# Reading a nanobody interface on an IrrE-like domain

The surface this nanobody covers has a histidine-bearing helix at its centre, a strand and acidic loops on one side, and a loop carrying an arginine on the other. It belongs to an IrrE N-terminal-like domain-containing protein from Weeksellaceae.

Target sequence: MKVNTIKIPIYHGELTMILCENWKEVNEKYSMEISDSSDGVVFTPEKEDGYSEYVVAFNRPPKGFVIAHECVHLVNHIFSDRGIRPDIFNDEPQAYLTGFFFQEIEKFLAN

Starting nanobody: DVQLQASGGGSVQAGGSLRLSCVASQNLSDFLSVGWYRQVPGSQRERVALIEHGIKMYAGSVEGRFTISRDNAKNSIYLQMNNLKPEDSAVYYCRAKDFDSYWGQGTQVTVSS

This is the structural model for those sequences.
């Protein structure tokens, strides 16, 4: 499977991006039960040192709408872990972070 | 004001089974994640099993032996624990998370050799 990890700006932590051939590899590595019907997933592995890691994974090259779906999950995890409530009247942090994740995922998939 | 009520702990011999239950005071769909943690005296709480975006995750030490599930109609989260080992002895806490973490009161599991 293809894997890359980047640092998350401002909020800290790491994003690990995975492109696998089937969910078996990810399920075995992370002790998960991802359904064959899933096109993409976001999850948070437990890290011993308190360092936040976020994983986004796909079992085939995703279309843009799948990427966007997972970006919403990523932003929600980032905000949830830091006690940040989304604010529709002050949504630039949400918009920036969504665009950042989308762009990084596209770069990952293109390489 | 989220309340979680855990139950189902007890004493069992190694190789035995127990089923933990946790009832939430509101819909489980209100939370980013729901799951079970455990704590041995003198240690930090550790993740045992989690449901997040409908996906189940397990600690490696319990994979294949424990099964997390939920029943949305009953606002309930379950942990089926099979082939129990003495090292599984701990207080088990259910947890629900949105922007805060909400914890049950804990239920003791004791596994004897």
């Amino acid at each position: 499977m293809k894997v890359n990890t980047i640092k998350i700006p401002i909020y800290h932590g790491e994003l690990t991006m995975i492109l696998c051939e089937n969910w078996k590899e990810v399920n075995e590595k992370y002790s998960m039960e991802i359904s064959d019907s899933s096109d993409g997933v976001v999850f948070t592995p437990e890290k011993e040192d308190g360092y936040s890691e976020y994983v986004v994974a796909f079992n085939r090259p995703p279309k843009g709408f799948v990427i966007a779906h997972e970006c919403v999950h990523l932003v929600n995890h980032i905000f949830s872990d830091r006690g940040i409530r989304p604010d529709i009247f002050n949504d630039e942090p949400q918009a920036y972070l969504t665009g950042f994740f989308f762009q990084e995922i596209e770069k990952f998939l293109a390489n | 004001d989220v309340q979680l009520q855990a139950s189902g702990g007890g004493s069992v011999q190694a190789g035995g089974s127990l089923r933990l239950s946790c009832v939430a005071s509101q819909n489980l769909s209100d939370f980013l994640s729901v799951g079970w943690y455990r704590q041995v005296p003198g240690s930090q709480r550790e993740r045992v099993a989690l449901i997040e975006h409908g996906i189940k995750m397990y600690a490696g030490s319990v994979e294949g032996r424990f099964t997390i599930s939920r029943d949305n109609a009953k606002n309930s989260i379950y942990l089926q624990m099979n082939n129990l080992k003495p090292e599984d002895s701990a207080v088990y806490y259910c947890r629900a998370k949105d922007f805060d973490s909400y914890w049950g009161q804990g239920t003791q599991v004791t596994v004897s050799s």

The structures and binding effects here, however plausible, are computed predictions rather than measurements. Numbering runs sequentially along each chain, not by an antibody scheme. Every change is in the binder, and each mutant is compared with the template, the best design so far.

## The central helix and its neighbouring strand

Which way does binding move with Glu52→Asp/Asp98→Asn?

Prediction: downward. In CDR2, Glu52 hydrogen-bonds to the side chain and backbone of target Thr44 and rests against target His77. Aspartate, one carbon shorter, only grazes them. In CDR3, Asn98 keeps the backbone hydrogen bond to target Ser80. Lost reach at 52 is the likelier cause, though the changes are not separated.

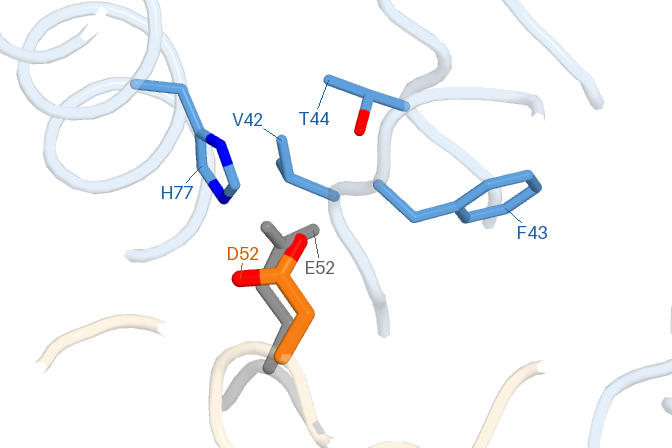
Glu52→Asp near target Phe43, Thr44 and His77, with the old side chain gray, the new one orange and target residues blue. The close-ups each come from a single predicted structure, whose polar contacts are dashed; the text counts only contacts that most of the models share.

What is the binding outcome of Leu32→Gln?

Prediction: no meaningful shift. In CDR1, Leu32 lies against target His77. Glutamine keeps that contact and hydrogen-bonds to His77 and Ser80, but binder Lys97 and Asp98 lose their hold on Ser80. Gains and losses may cancel, and the template stays.

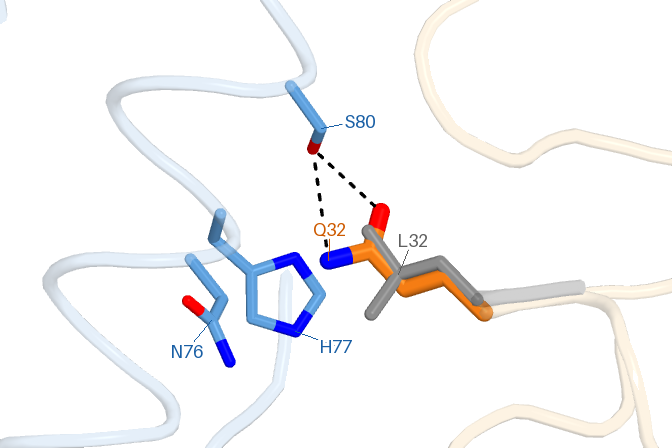
Leu32→Gln beside target Asn76, His77 and Ser80.

Will Leu32→Ala/Asp98→Pro let the binder engage the target more strongly?

Prediction: no, less strongly. Alanine falls short of target His77, and proline, which constrains the backbone, loses the bond to target Ser80. Binder Glu52 trades its Thr44 bonds for one to His77, while binder His53 loses its own bond to His77. Either change could be responsible.

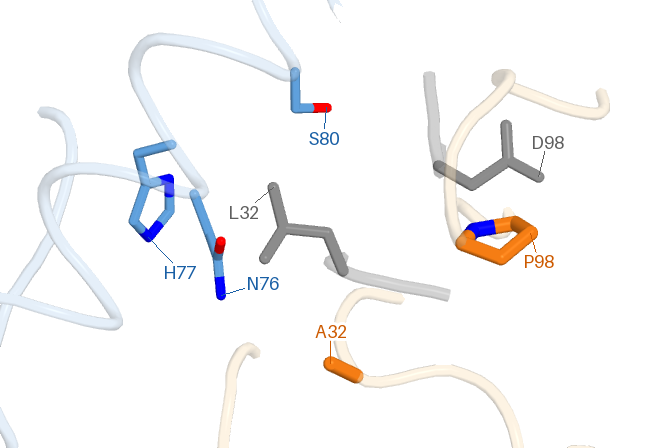
Leu32→Ala/Asp98→Pro with target Asn76, His77 and Ser80.

Is the Leu32→Met/Glu52→Asn mutant a stronger binder?

Prediction: no, a weaker one. Methionine spreads beyond target His77 to Asn76 and Ser80. Asn52 hydrogen-bonds to His77 but gives up target Thr44, and binder His53 again loses its His77 bond. As with aspartate, a short side chain at 52 seems unable to span helix and strand region together.

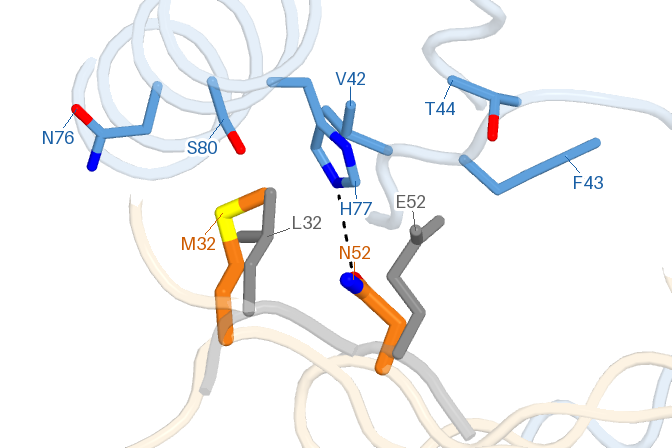
Leu32→Met/Glu52→Asn among target Thr44, Asn76, His77 and Ser80.

## CDR3 and the arginine loop

Does Phe99→Trp bind more tightly or more loosely than the template?

Prediction: neither; it binds about as well. Phe99 covers target Phe79, Ser80, Ile84, Arg85 and Pro86. Tryptophan leaves the two helix residues, picks up Gly83 and hydrogen-bonds to the Ile84 backbone. The larger ring apparently just exchanges contacts, and the template stays.

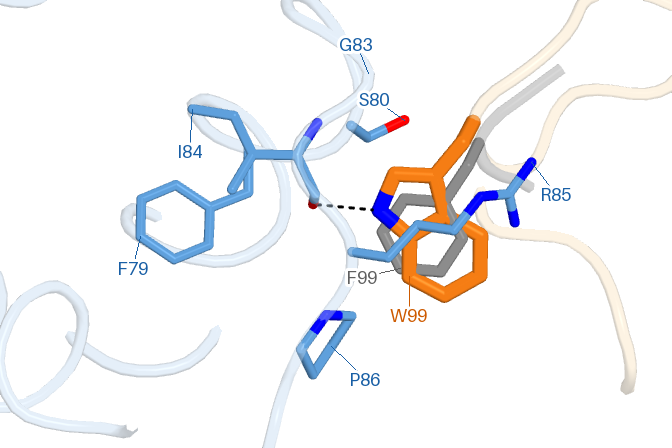
Phe99→Trp against target Phe79, Ser80 and the Gly83 to Pro86 loop.

In which direction does Phe99→Val take binding?

Prediction: upward. Valine touches only target Gly83 and Arg85, far less than the ring covers. Elsewhere, binder Tyr58 settles against target Ser31, and Glu52 loses its bond to the Thr44 backbone. These contacts do not explain the gain, though a compact side chain may sit more easily against this loop. This mutant becomes the template.

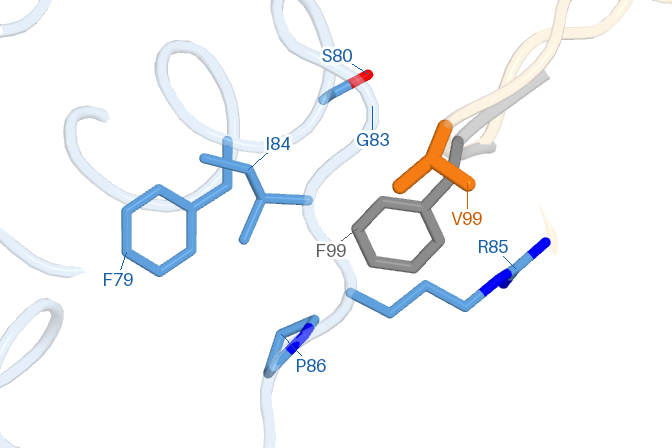
Phe99→Val beside target Gly83, Arg85 and their neighbours.

## CDR2 along the strand and the Glu33 loop

What does Ile55→Ala do to binding?

Prediction: no meaningful shift. In CDR2, Ile55 leans on target Val41, which alanine merely brushes. Meanwhile Glu52 regains the Thr44 backbone bond, His53 hydrogen-bonds to target His73, and binder Lys56 forms a salt bridge with target Glu33. These may offset the lost hydrophobic contact. The template keeps isoleucine.

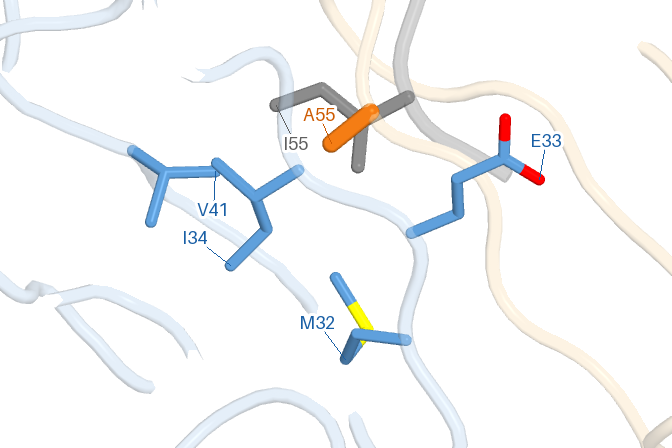
Ile55→Ala near target Met32, Glu33, Ile34 and Val41.

Will Glu52→Ile/Tyr58→Trp strengthen the binder's hold?

Prediction: no, it weakens it greatly. Isoleucine still meets target His77 but has no polar group for Thr44. At the end of CDR2, Trp58 keeps the backbone pairing with target Ser31 and adds contact with target Met32, but loses tyrosine's hydrogen bond to Glu33. Both changes remove polar links, and either may contribute.

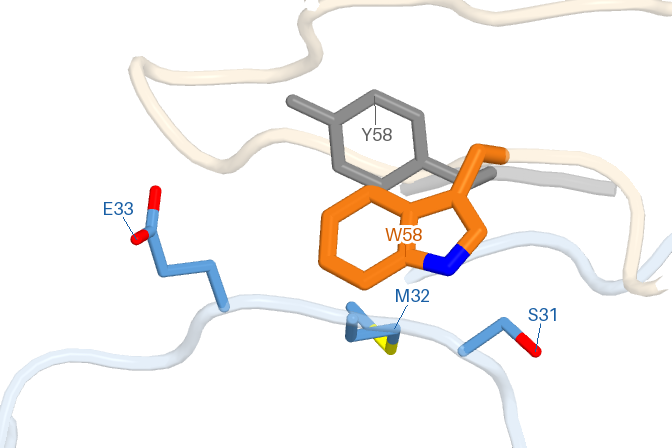
Tyr58→Trp with target Ser31, Met32 and Glu33.

Is Ile55→Leu/Asp100→Phe a stronger binder?

Prediction: no, a much weaker one. Leucine keeps target Val41 and adds target Met32. In CDR3, Asp100 forms a salt bridge with target Arg85, which phenylalanine scarcely reaches. A new bridge from binder Lys97 to target Asp81 does not rescue the mutant. The lost charge pair is a plausible cause, but leucine is not cleared.

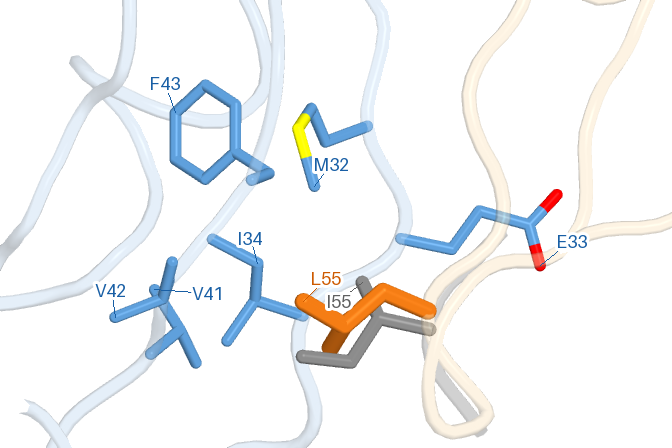
Ile55→Leu near target Met32, Ile34 and Val41.

Does Ile55→Leu/Lys97→Gly bind more tightly or more loosely?

Prediction: far more loosely. The modelled placement is too uncertain for new contacts to be read. In the template, Lys97 lies against target Ser80 and hydrogen-bonds to its backbone. Glycine removes that side chain and may loosen CDR3. Yet Leu55 is common to this mutant and the previous one, so it remains a suspect too.

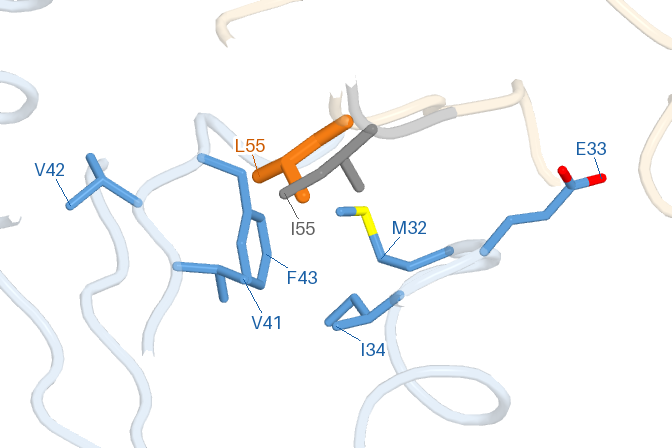
Ile55→Leu with target Met32, Val41 and nearby residues.

Which way does binding go with His53→Tyr/Tyr58→Ser?

Prediction: downward. In CDR2, His53 nestles against target His73 and His77 and hydrogen-bonds to the latter. The longer tyrosine keeps His73 but leaves His77, bonding to Asn76 instead. Ser58 moves its backbone pairing from target Ser31 to Glu33, and the Asp100 bridge to Arg85 disappears. Both ends of the interface shift, so neither change can be singled out.

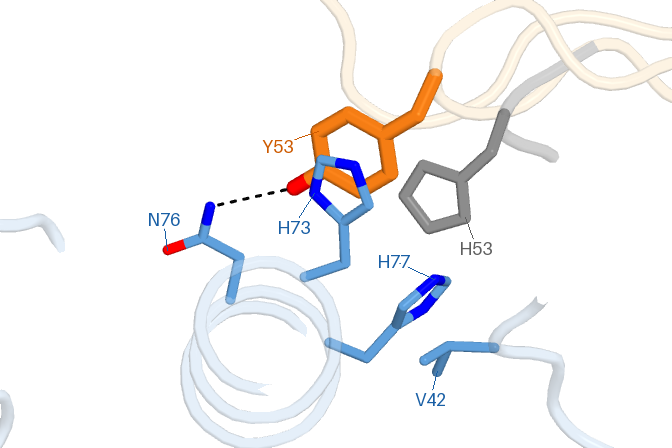
His53→Tyr among target Val42, His73, Asn76 and His77.

What is the binding outcome of Glu52→Gln/Ile55→Ala?

Prediction: an improvement. Glutamine has glutamate's reach, bonding to both the side chain and backbone of target Thr44 while resting on His77. Ala55 largely releases Val41, Lys56 bridges to target Glu33, and Tyr58 loses several contacts. Since Ala55 alone makes little difference, glutamine probably supplies the gain, at least in this pairing. That earlier mutant also has the backbone bond and the bridge, so the advantage may lie in shedding a charge at the interface. Both changes enter the template.

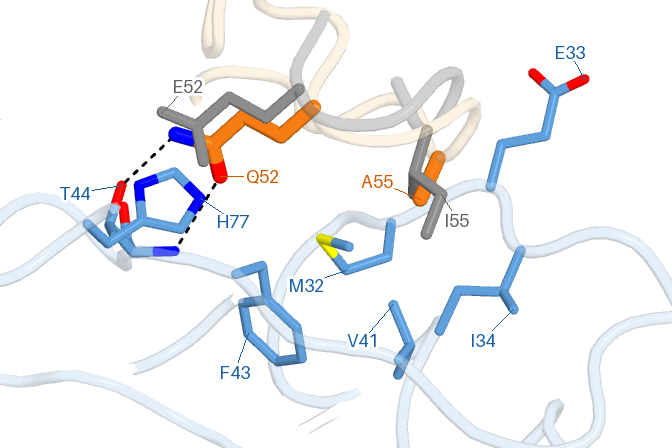
Glu52→Gln/Ile55→Ala with target Glu33, Val41, Thr44 and His77.

Will Lys56→His/Asp98→Arg make the binder engage more strongly?

Prediction: no, far less strongly. In CDR2, histidine keeps the backbone pairing with target Glu33, but an ordinary hydrogen bond replaces lysine's salt bridge. Arg98 retains the backbone bond to target Ser80 while reversing the charge near the arginine loop. Either electrostatic change could hurt.

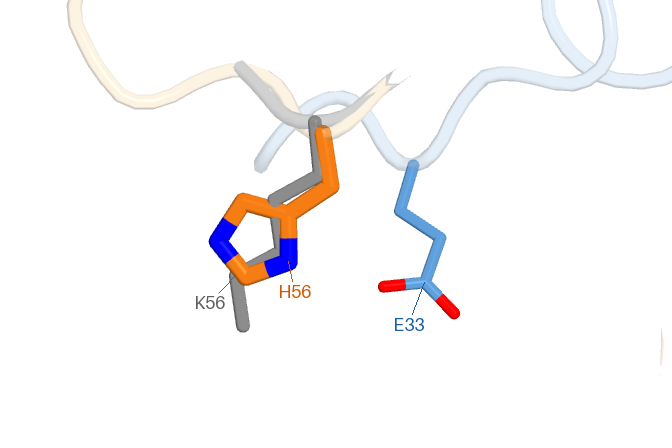
Lys56→His facing target Glu33.

## The flanks around Met32 and Arg85

Is Leu32→Ile/Met57→Leu a stronger binder?

Prediction: yes, stronger. Binder Leu32 by now touches target Asn76 and His77, and isoleucine adds Ser80. In CDR2, Met57 contacts target Met32, Phe43 and Thr44, whereas leucine keeps only Met32. Branched side chains, less flexible than methionine, may fit at lower cost, but the contacts cannot assign the credit. Both changes join the template.

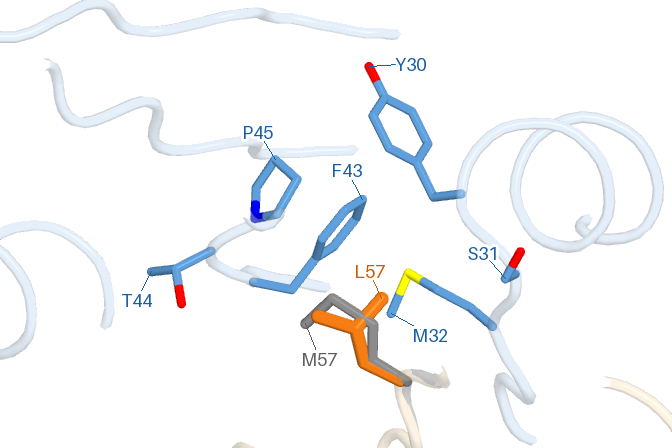
Met57→Leu near target Met32, Phe43 and Thr44.

Does Tyr58→Ile/Val99→Thr hold the target more tightly or more loosely?

Prediction: much more loosely. Ile58 touches target Glu33 but loses the backbone pairing with Ser31. Binder Glu63, in the framework, also leaves Ser31, and the Lys56 salt bridge breaks. Thr99 keeps valine's contacts, adds target Ser80 and hydrogen-bonds to Arg85. The losses cluster around 58, which suggests, without proving, that the trouble starts there.

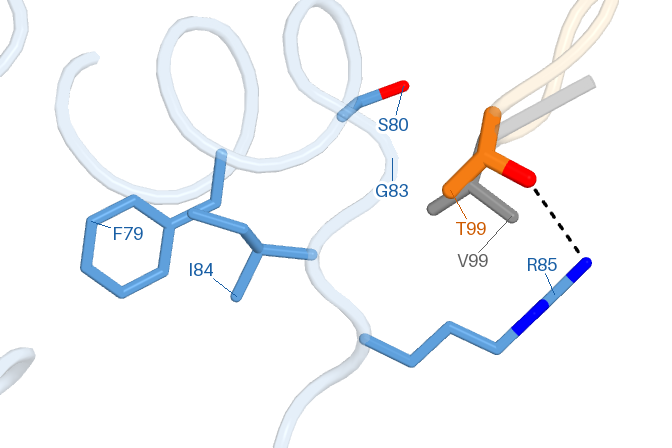
Val99→Thr beside target Ser80, Gly83 and Arg85.

In which direction does Leu57→Gly/Tyr102→Val move binding?

Prediction: downward. Glycine gives up leucine's hydrophobic contact with target Met32 and may make CDR2 floppier. In CDR3, Tyr102 only skims target Arg85, and valine makes no lasting contact. New hydrogen bonds from binder Arg47 to Thr44 and Tyr58 to Glu33 do not compensate. Position 57 has the more visible loss, though it is not tested alone.

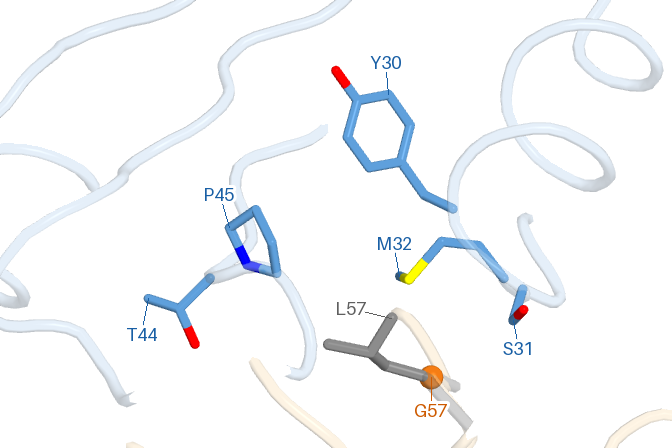
Leu57→Gly near target Ser31, Met32 and Thr44.

What happens to binding with Lys56→Tyr?

Prediction: a large reduction. The backbone pairing with target Glu33 survives, but the salt bridge and side-chain packing go, and binder His53 loses hold of target His77. This single change shows that the side chain at 56 matters in the model. Together with the histidine mutant, it suggests that a flexible cation suits Glu33 better than a ring.

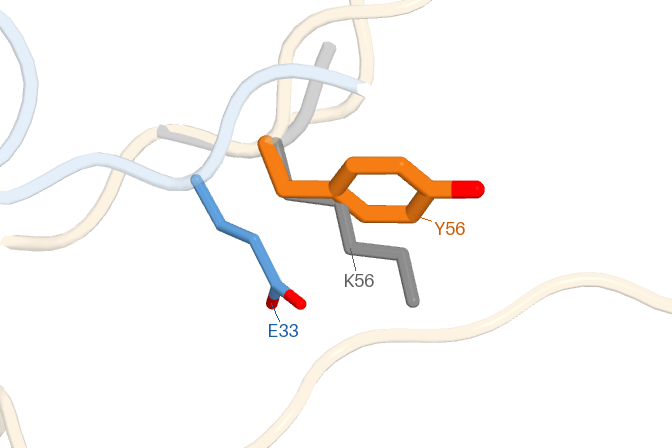
Lys56→Tyr facing target Glu33.

Will Tyr102→Phe let the binder engage more strongly?

Prediction: no, about as strongly. Removing the hydroxyl ends a faint contact with target Arg85, which appears to contribute little. The template keeps tyrosine.

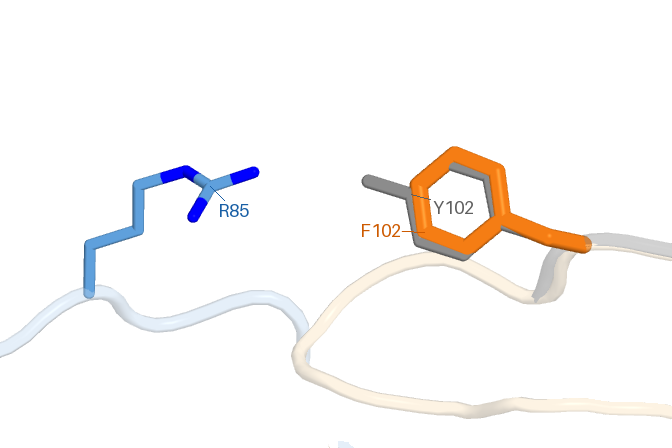
Tyr102→Phe near target Arg85.

## The interface as a whole

The best design carries Leu32→Ile/Glu52→Gln/Ile55→Ala/Met57→Leu/Phe99→Val. It is predicted to bind far better than the starting nanobody, with a confidently modelled interface.

Final nanobody: DVQLQASGGGSVQAGGSLRLSCVASQNLSDFISVGWYRQVPGSQRERVALIQHGAKLYAGSVEGRFTISRDNAKNSIYLQMNNLKPEDSAVYYCRAKDVDSYWGQGTQVTVSS

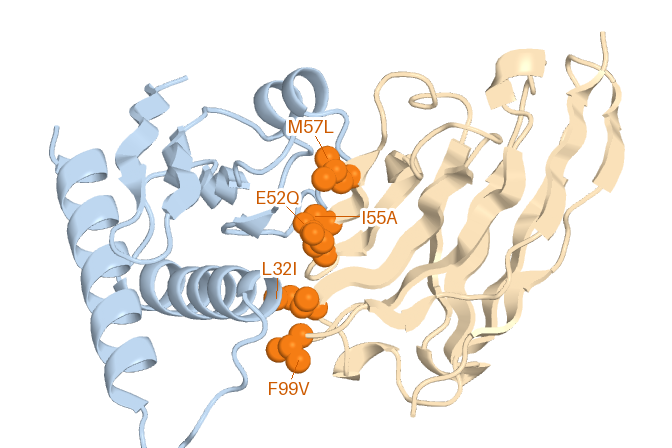
The whole final complex, with the target pale blue, the binder pale orange and side chains that differ from the start as orange spheres.

At the centre, the predictions favor a long, neutral, polar side chain at binder position 52, linking target Thr44 and His77. Beside it they favor His53 against the target's two histidines and a medium-sized residue such as Ile32 along the helix.

On the Glu33 side, they favor Lys56 for the salt bridge, Leu57 against target Met32, and Tyr58 pairing its backbone with target Ser31, supported by framework Glu63. Framework Arg47 holds the Thr44 backbone, and position 55 can be small. In CDR3, they favor Lys97 and Asp98 at target Ser80, a compact Val99 against the loop, and Asp100 opposite Arg85.

The clearest thing to avoid is tyrosine in place of Lys56. Paired changes also warn, less firmly, against short or nonpolar residues at 52, leucine at 55, glycine at 57 or 97, and replacing His53, Tyr58, Asp98 or Asp100. Across these predictions, suitable reach and matched charges seem to count for more than extra bulk or extra contacts.